The target was a heavy-metal-associated domain-containing protein from the Terrabacteria group.

Target sequence: MSNDTAFPTNQRIIELDIQGMTCASCVGRVERKLGKIDGVEALVNLPLESARITVPTSVSDEQIIATVESAGYQAALKVDRYAPTAPAAPETSP

Starting minibinder sequence: SRIRRFVERYFGGLDEELFEFILETFEHVYERREKLTREELERSADKIAEKVIRRLRRRGVLSEELERDVYEAARDFRRLILPQ

Modelled complex:
Amino acid sequence: MSNDTAFPTNQRIIELDIQGMTCASCVGRVERKLGKIDGVEALVNLPLESARITVPTSVSDEQIIATVESAGYQAALKVDRYAPTAPAAPETSP
Amino acid sequence: SRIRRFVERYFGGLDEELFEFILETFEHVYERREKLTREELERSADKIAEKVIRRLRRRGVLSEELERDVYEAARDFRRLILPQ
């Protein structure tokens, strides 16, 4: 039986910041393009200029970013939303 | 639509280009409300207010009254999209 409702998965959730996405039709394009990747589901949020993406482990973050960029938008992995604090720069190694 | 009438209540007097920008932004979140988390919905409402205020200021039409209307619209929008 291959009703795969199990959560095998080896899925993770990532968030991207997406810039250049200025209209609702642009959102649809990004969601559709990402959704063509097997196992990927994307939910784009226009006012936050971001996307929450469910990604199987077989798909890299770089592939996701490249897909969004191929649609014409800038994408980067989102850092922690509470404090956009740059990590303290470590001292140079000895 | 329900979301259009909601937006018209607060912003129907603005020029058409501003109104459509505001409507598009609210409508986007409204249509996705069942797929977004509570945290995402709350952040979206806050960001809508910020983006609307910024656009109104850049267009030179922001007033204290209109700014209050934006925040009230965002507050009421939360009630429309967040589960009870």

Every structure and every verdict on binding here came from computation rather than measurement.

After Thr25Gln, the binder showed a predicted gain in affinity over the starting design. Thr25, on the binder's second helix, had packed against the target's Pro47, whereas glutamine only grazed Leu46 and Pro47. However, the binder's Lys51 gained hydrogen bonds to the backbone of those target loop residues, so the benefit may have been indirect. This mutant became the running best.

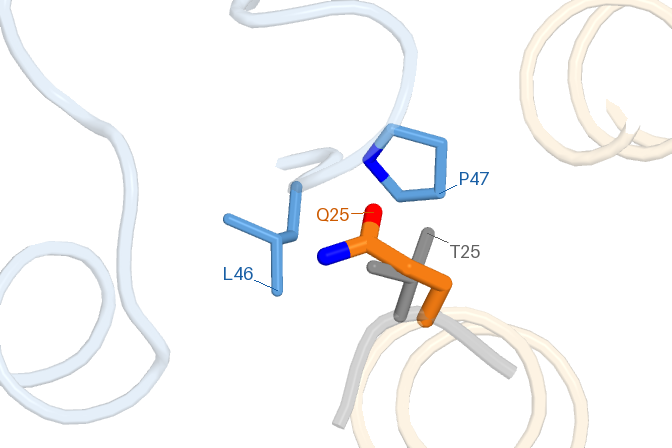
Thr25Gln beside the target's Leu46 and Pro47, with the old side chain in gray, the new one in orange and target residues in blue. Dashes in these pictures mark polar contacts in a single prediction; the text counts only contacts that most of the models share.

The Glu24Leu + Gln25Met + Ser44Leu mutant's predicted binding fell far below that of the running best. No reliable bound pose emerged. The binder's Glu24 had hydrogen-bonded to the backbone of the target's Ala24, and Ser44, on the third helix, to the target's Asn45. Leucine side chains can make neither bond, a plausible cost, though the three edits could not be separated.

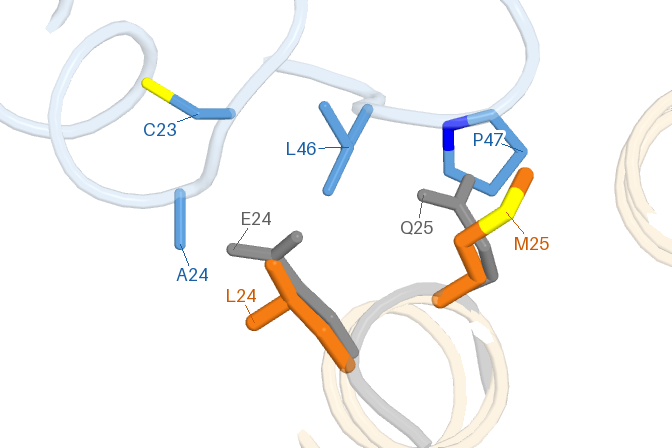
Glu24Leu and Gln25Met, overlaid on the earlier pose, near the target's Cys23, Ala24, Leu46 and Pro47.

The Gln25Ile + Lys51Ala mutant was expected to bind more weakly than the running best. Ile25 packed against the target's Pro47, but the binder's His28 lost its contact there. Lys51, on the third helix, had bonded to the target's loop backbone, rested on Pro47 and formed a salt bridge with Glu49. Alanine kept none of this, making it the likelier source of the loss.

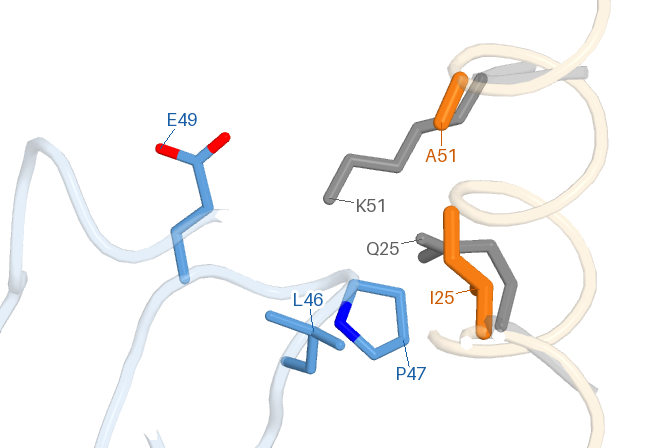
Lys51Ala and Gln25Ile with the target's Leu46, Pro47 and Glu49.

Against the target, the Glu40His mutant performed far worse in prediction than the running best. Glu40, on the binder's third helix, had formed a salt bridge with the target's Arg52 while lying near the like-charged Glu15. With histidine, the complex could not be modelled convincingly. This lone edit suggested that pairing with Arg52 was worth more than relieving any repulsion from Glu15.

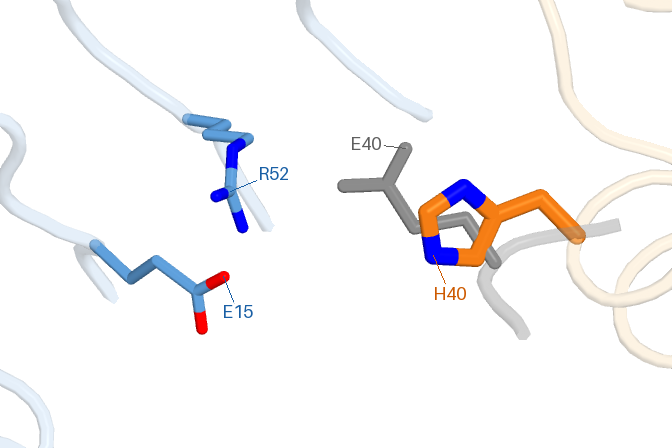
Glu40His with the target's Glu15 and Arg52.

Our model suggested that His28Gln + Ile48Leu hindered recognition of the target. Gln28 preserved the histidine's hydrogen bonds to the target backbone at Val44 and Leu46 but no longer touched Pro47, on which Leu48 packed as Ile48 had. The binder's Glu24 also stopped packing on the target's Ala24, and its Lys51 lost the bond to Pro47. Either conservative edit could have shifted the fit.

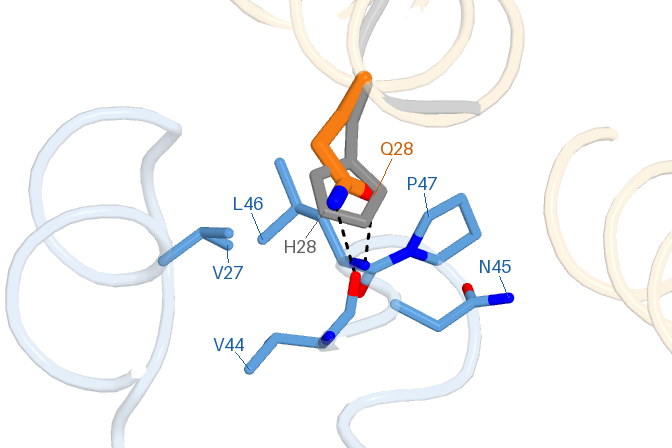
His28Gln, with the old binder overlaid on the new pose, among the target's Val27, Val44, Asn45, Leu46 and Pro47.

After Gln25Val + Thr37Ala + Lys47Gln, the binder showed a large predicted loss in affinity relative to the running best. Its placement on the target became uncertain. The binder's Lys47 had lain across the target's Pro47 and Leu48, and Thr37, in a loop, had just brushed the target's Arg52. A shorter, neutral residue at 47 may have covered the target loop poorly, but the loss of Gln25 could also have mattered.

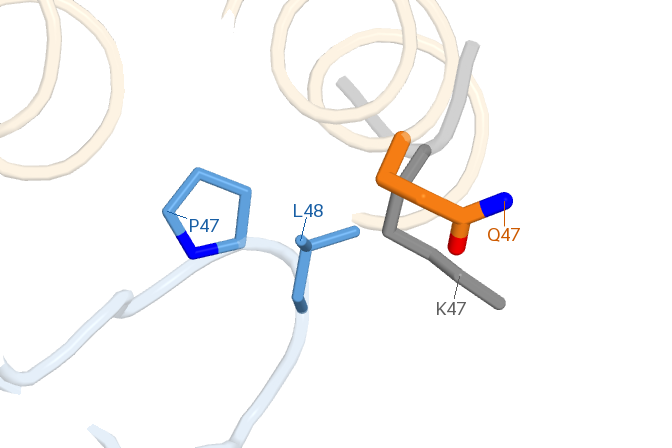
Lys47Gln beside the target's Pro47 and Leu48.

The Leu36Trp + Lys51Gln mutant's computed binding underperformed the running best by a wide margin. In the loop after the binder's second helix, Trp36 extended the leucine's contact with the target's Leu43 to Val44 and Asn45. Gln51 kept only a bond to the target's Pro47 backbone, giving up the Glu49 salt bridge, and the binder's Lys35 lost its backbone bond to the target's Arg52. The added packing apparently could not offset these losses.

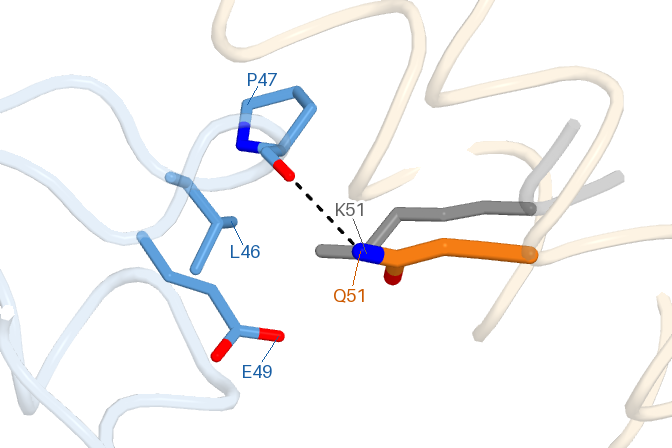
Lys51Gln with the target's Leu46, Pro47 and Glu49.

The Lys51Trp mutant was predicted to bind less tightly than the running best. Tryptophan still bonded to the target's Pro47 backbone and packed on Pro47 and Glu49, but the salt bridge and the bond to Leu46 were gone. With no other edit present, this suggested that bulk could not replace lysine's charged, flexible tip.

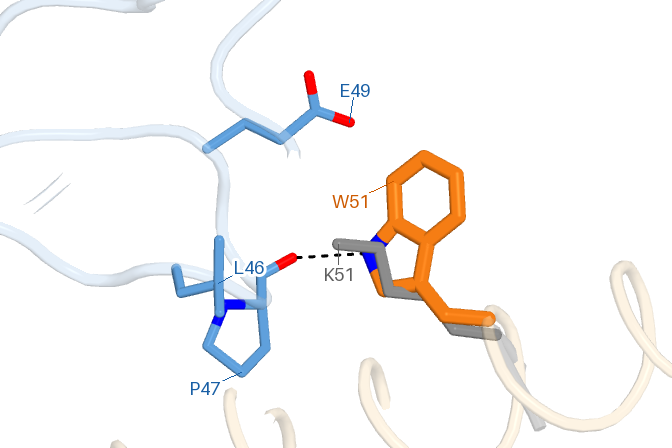
Lys51Trp against the target's Leu46, Pro47 and Glu49.

The Lys35Leu + Leu36Phe mutant performed better against the modelled target than the running best. Leu35, ending the second helix, retained the lysine's packing on the target's Leu43 and its backbone bond to Arg52. Phe36 spread from Leu43 onto Val44 and Asn45, and the binder's Arg32 regained a bond to the Val44 backbone seen in the starting design. Fuller nonpolar cover of this target strand probably helped, as may removing a positive charge near Arg52. Both edits were carried forward.

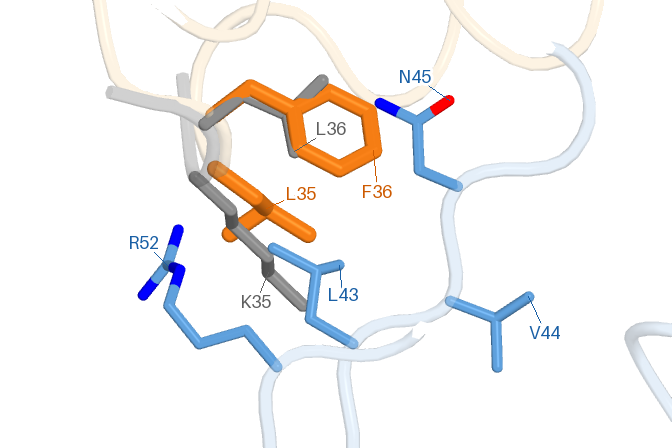
Leu36Phe and Lys35Leu with the target's Leu43, Val44, Asn45 and Arg52.

Our model suggested that Val29Tyr + Arg32Lys + Phe36Glu severely hindered recognition of the target. It found no dependable pose. The binder's Val29 had packed on the target's Pro47, and Arg32 had paired with the target's Glu31 while bonding to the Val44 backbone. Tyrosine may have crowded the proline, lysine offers fewer bonding options than arginine, and glutamate put a charge where Phe36 had covered the target's Leu43. Any of these could have contributed.

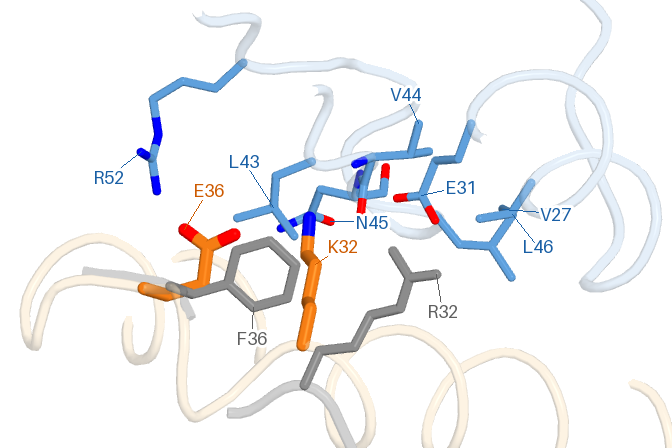
Phe36Glu and Arg32Lys, overlaid on the earlier pose, near the target's Val27, Glu31, Leu43, Val44, Asn45, Leu46 and Arg52.

After Gln25Asp + Phe36Val + Lys51Gln, computed affinity dropped steeply from that of the running best. The bound arrangement was left unresolved. Gln25, by then packing on the target's Leu46, became short and charged, valine lacked the phenylalanine's reach, and Gln51 could not form a salt bridge with the target's Glu49. The mutant plausibly weakened both ends of the contact at once.

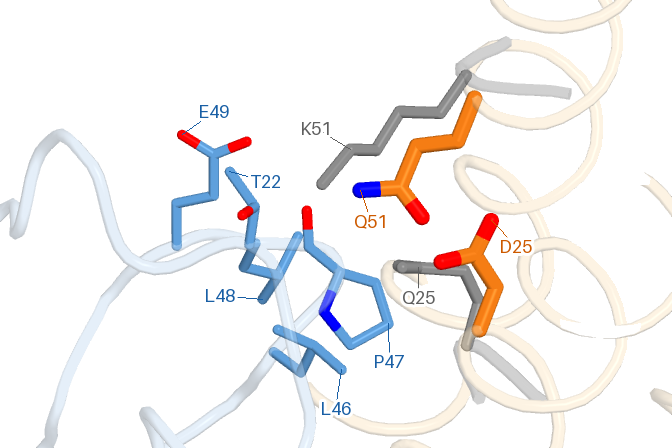
Lys51Gln and Gln25Asp, overlaid on the earlier pose, near the target's Thr22, Leu46, Pro47, Leu48 and Glu49.

The His28Asn + Glu40Tyr mutant's predicted binding trailed far behind the running best. Asn28 held the backbone bonds to the target's Val44 and Leu46, though it no longer reached Val27. Tyr40 packed on the target's Asn45 and Leu48 and bonded to Ser50, but the Arg52 salt bridge disappeared, along with the backbone bond from the binder's Leu35 to Arg52. Given the Glu40His result, losing the acid seemed the likelier cause.

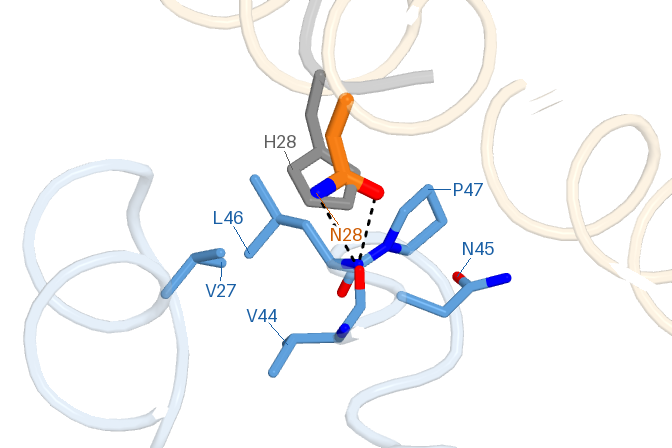
His28Asn among the target's Val27, Val44, Asn45, Leu46 and Pro47.

The Arg32Lys + Phe36Gln + Glu40Tyr mutant was expected to bind much more weakly than the running best. It yielded no trustworthy complex. The edits altered the binder's partners for the target's Glu31, Leu43 and Arg52 together. Removing Glu40 had been enough for a large drop before, so little could be inferred about the other two.

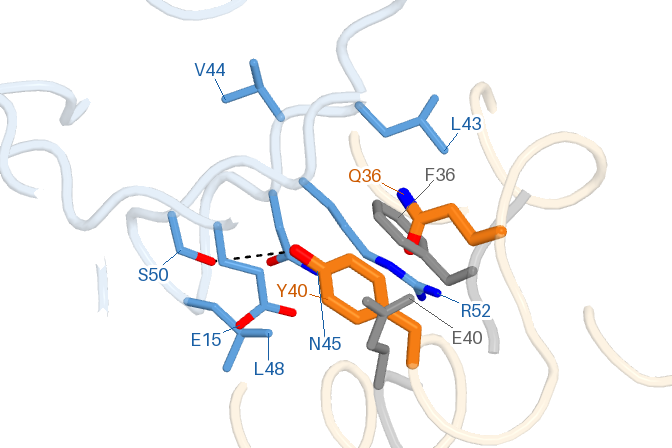
Glu40Tyr and Phe36Gln with the target's Glu15, Leu43, Val44, Asn45, Leu48, Ser50 and Arg52.

Against the target, the Gln25Met + Phe36Leu + Glu40Gln mutant fared far worse in the calculations than the running best. Met25 packed on the target's Leu46 and Pro47, but Leu36 reached only Leu43, and Gln40 merely skimmed Asn45 and Leu48 instead of pairing with Arg52. The binder's Arg32 and Leu35 lost their bonds to the target's Val44 and Arg52, respectively. Glutamine resembles glutamate in shape, so charge again looked important, although the loss of Phe36 clouded the comparison.

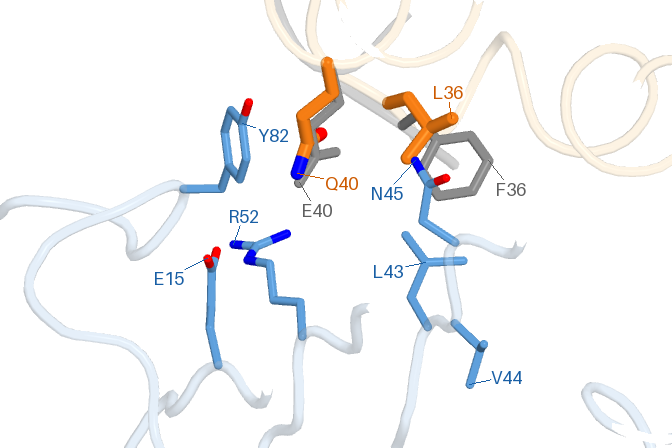
Phe36Leu and Glu40Gln with the target's Glu15, Leu43, Val44, Asn45, Arg52 and Tyr82.

Our model suggested that Glu24Phe + Leu35Met + Phe36Lys greatly impaired recognition of the target. The binder had no well-defined position on it. Glu24 had rested against the target's Cys23 and Ala24, where a rigid ring may have fitted badly. Met35 remained nonpolar, but Lys36 brought a positive charge to the patch around the target's Leu43, perhaps unfavorably close to Arg52.

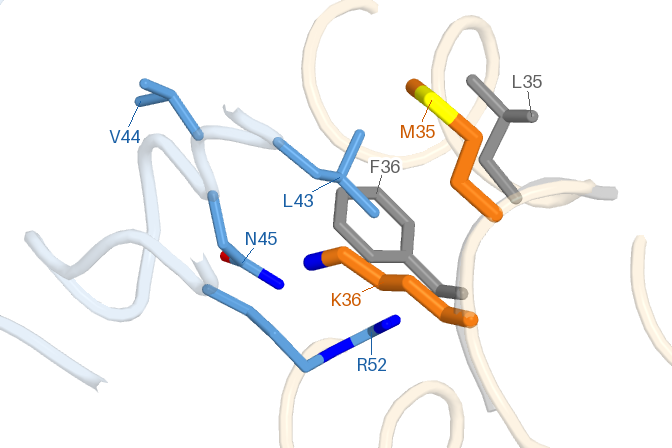
Phe36Lys and Leu35Met, overlaid on the earlier pose, near the target's Leu43, Val44, Asn45 and Arg52.

After Glu24Arg + Arg32Tyr, the binder showed a predicted loss in affinity relative to the running best. Arg24 only brushed the target's Thr22, Cys23, Ala24 and Leu46. Tyr32 made no lasting contact, forfeiting the links to the target's Glu31 and Val44. The binder's Gln25 and Lys47 came off the target's Leu46 and Pro47, respectively, and a new salt bridge from the binder's Arg43 to the target's Glu15 apparently did not compensate.

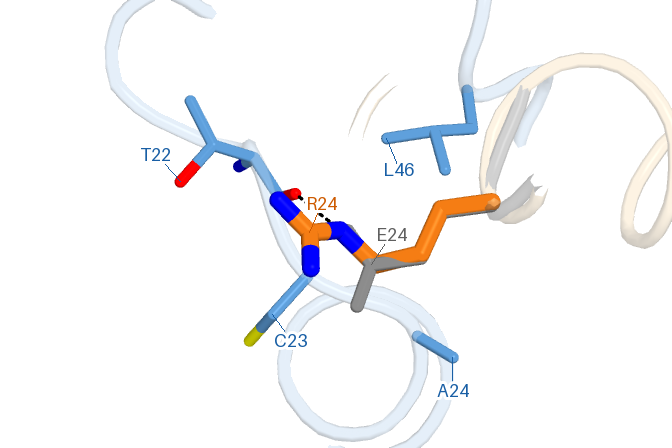
Glu24Arg, with the old binder overlaid on the new pose, beside the target's Thr22, Cys23, Ala24 and Leu46.

The Glu20Arg + His28Asn + Lys47Arg mutant's predicted binding outperformed the running best. Neither residue at binder position 20 made steady contact. Asn28 kept the bonds to the target's Val44 and Leu46 backbone while giving up Val27, Arg47 packed on the target's Pro47 and Leu48 as lysine had, and the binder's Phe36 lost its touch on Val44. These contacts did not explain the gain, though the result supported blaming Glu40Tyr for the earlier drop with Asn28. All three edits were carried forward.

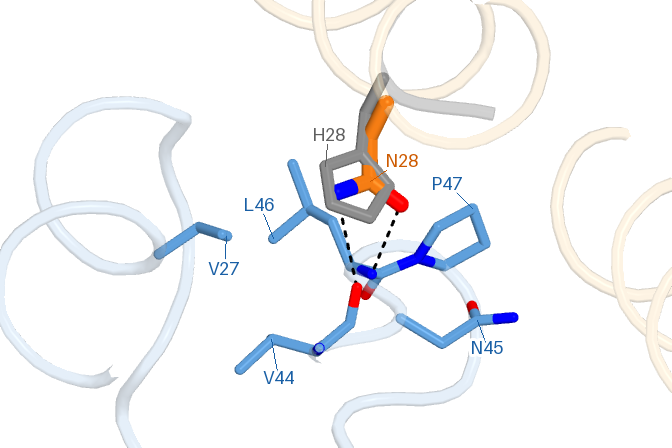
His28Asn with the target's Val27, Val44, Asn45, Leu46 and Pro47.

The Leu23Tyr + Ile81Val mutant was expected to bind about on par with the running best. These positions, on the binder's second and fourth helices, had no stable target contact before or after, which probably explained the parity. The binder's Arg32 lost its bond to the target's Val44 without evident cost. Neither edit was kept.

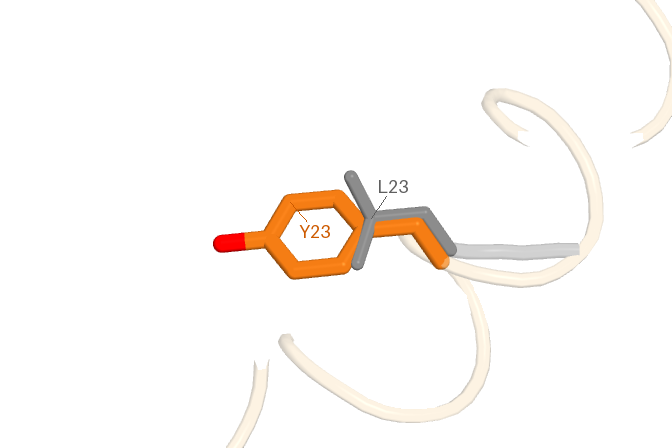
Leu23Tyr, with no target residue close enough to be drawn.

Against the target, the Ile48Asp mutant performed far worse in prediction than the running best. Ile48, on the binder's third helix, had packed on the target's Pro47, and with aspartate no credible pose remained. Burying a short, charged side chain against the proline ring was probably costly, and aspartate may also have unsettled the helix.

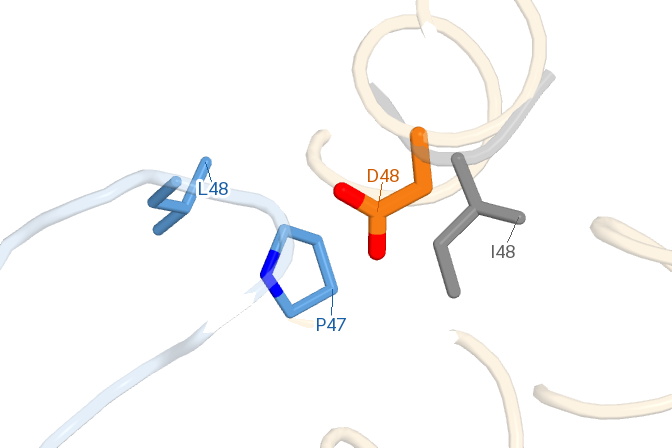
Ile48Asp, overlaid on the earlier pose, beside the target's Pro47 and Leu48.

The best design overall carried Glu20Arg + Thr25Gln + His28Asn + Lys35Leu + Leu36Phe + Lys47Arg. It was predicted to bind far better than the starting design, with a confidently modelled interface.

Final sequence: SRIRRFVERYFGGLDEELFRFILEQFENVYERRELFTREELERSADRIAEKVIRRLRRRGVLSEELERDVYEAARDFRRLILPQ

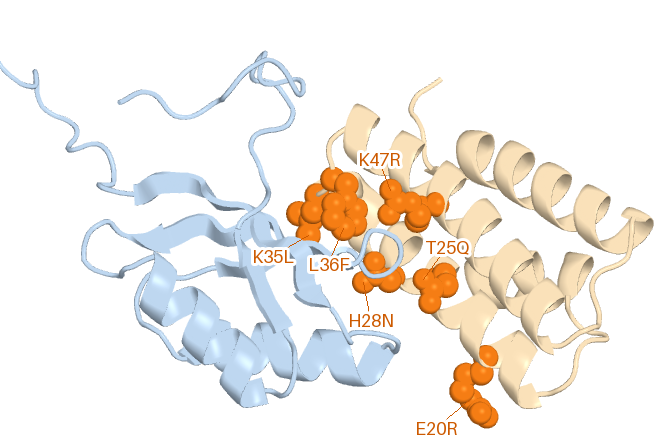
The whole final complex, with the target in pale blue, the binder in pale orange and the side chains that differ from the start as orange spheres.

The predictions favored a binder whose second and third helices gripped the target's strand and loop from Leu43 to Glu49. The target's Pro47 was best met by nonpolar side chains at binder positions 29 and 48 and the long stems of Arg47 and Lys51. The target's Leu43 suited Leu35 and an aromatic Phe36, which were favored as a pair. Binder position 28 called for a polar side chain able to bond to the target's Val44 and Leu46 backbone, as histidine and asparagine did. Glutamine was preferred to threonine at binder position 25, while Glu24 and Ser44 supplied hydrogen bonds to the target's Ala24 and Asn45.

Around this core, the predictions favored complementary charges: the binder's Glu40 with the target's Arg52, Lys51 with the target's Glu49, and Arg32 with the target's Glu31. Single edits gave the clearest warnings, against losing the acid at binder position 40, trading the lysine at 51 for bulk, or placing a charge at 48. Mutants with small, polar or charged residues at 36, or with replacements at 24 or 32, were also disfavored, though always in company with other edits. Extra packing never rescued a mutant that had given up one of these salt bridges.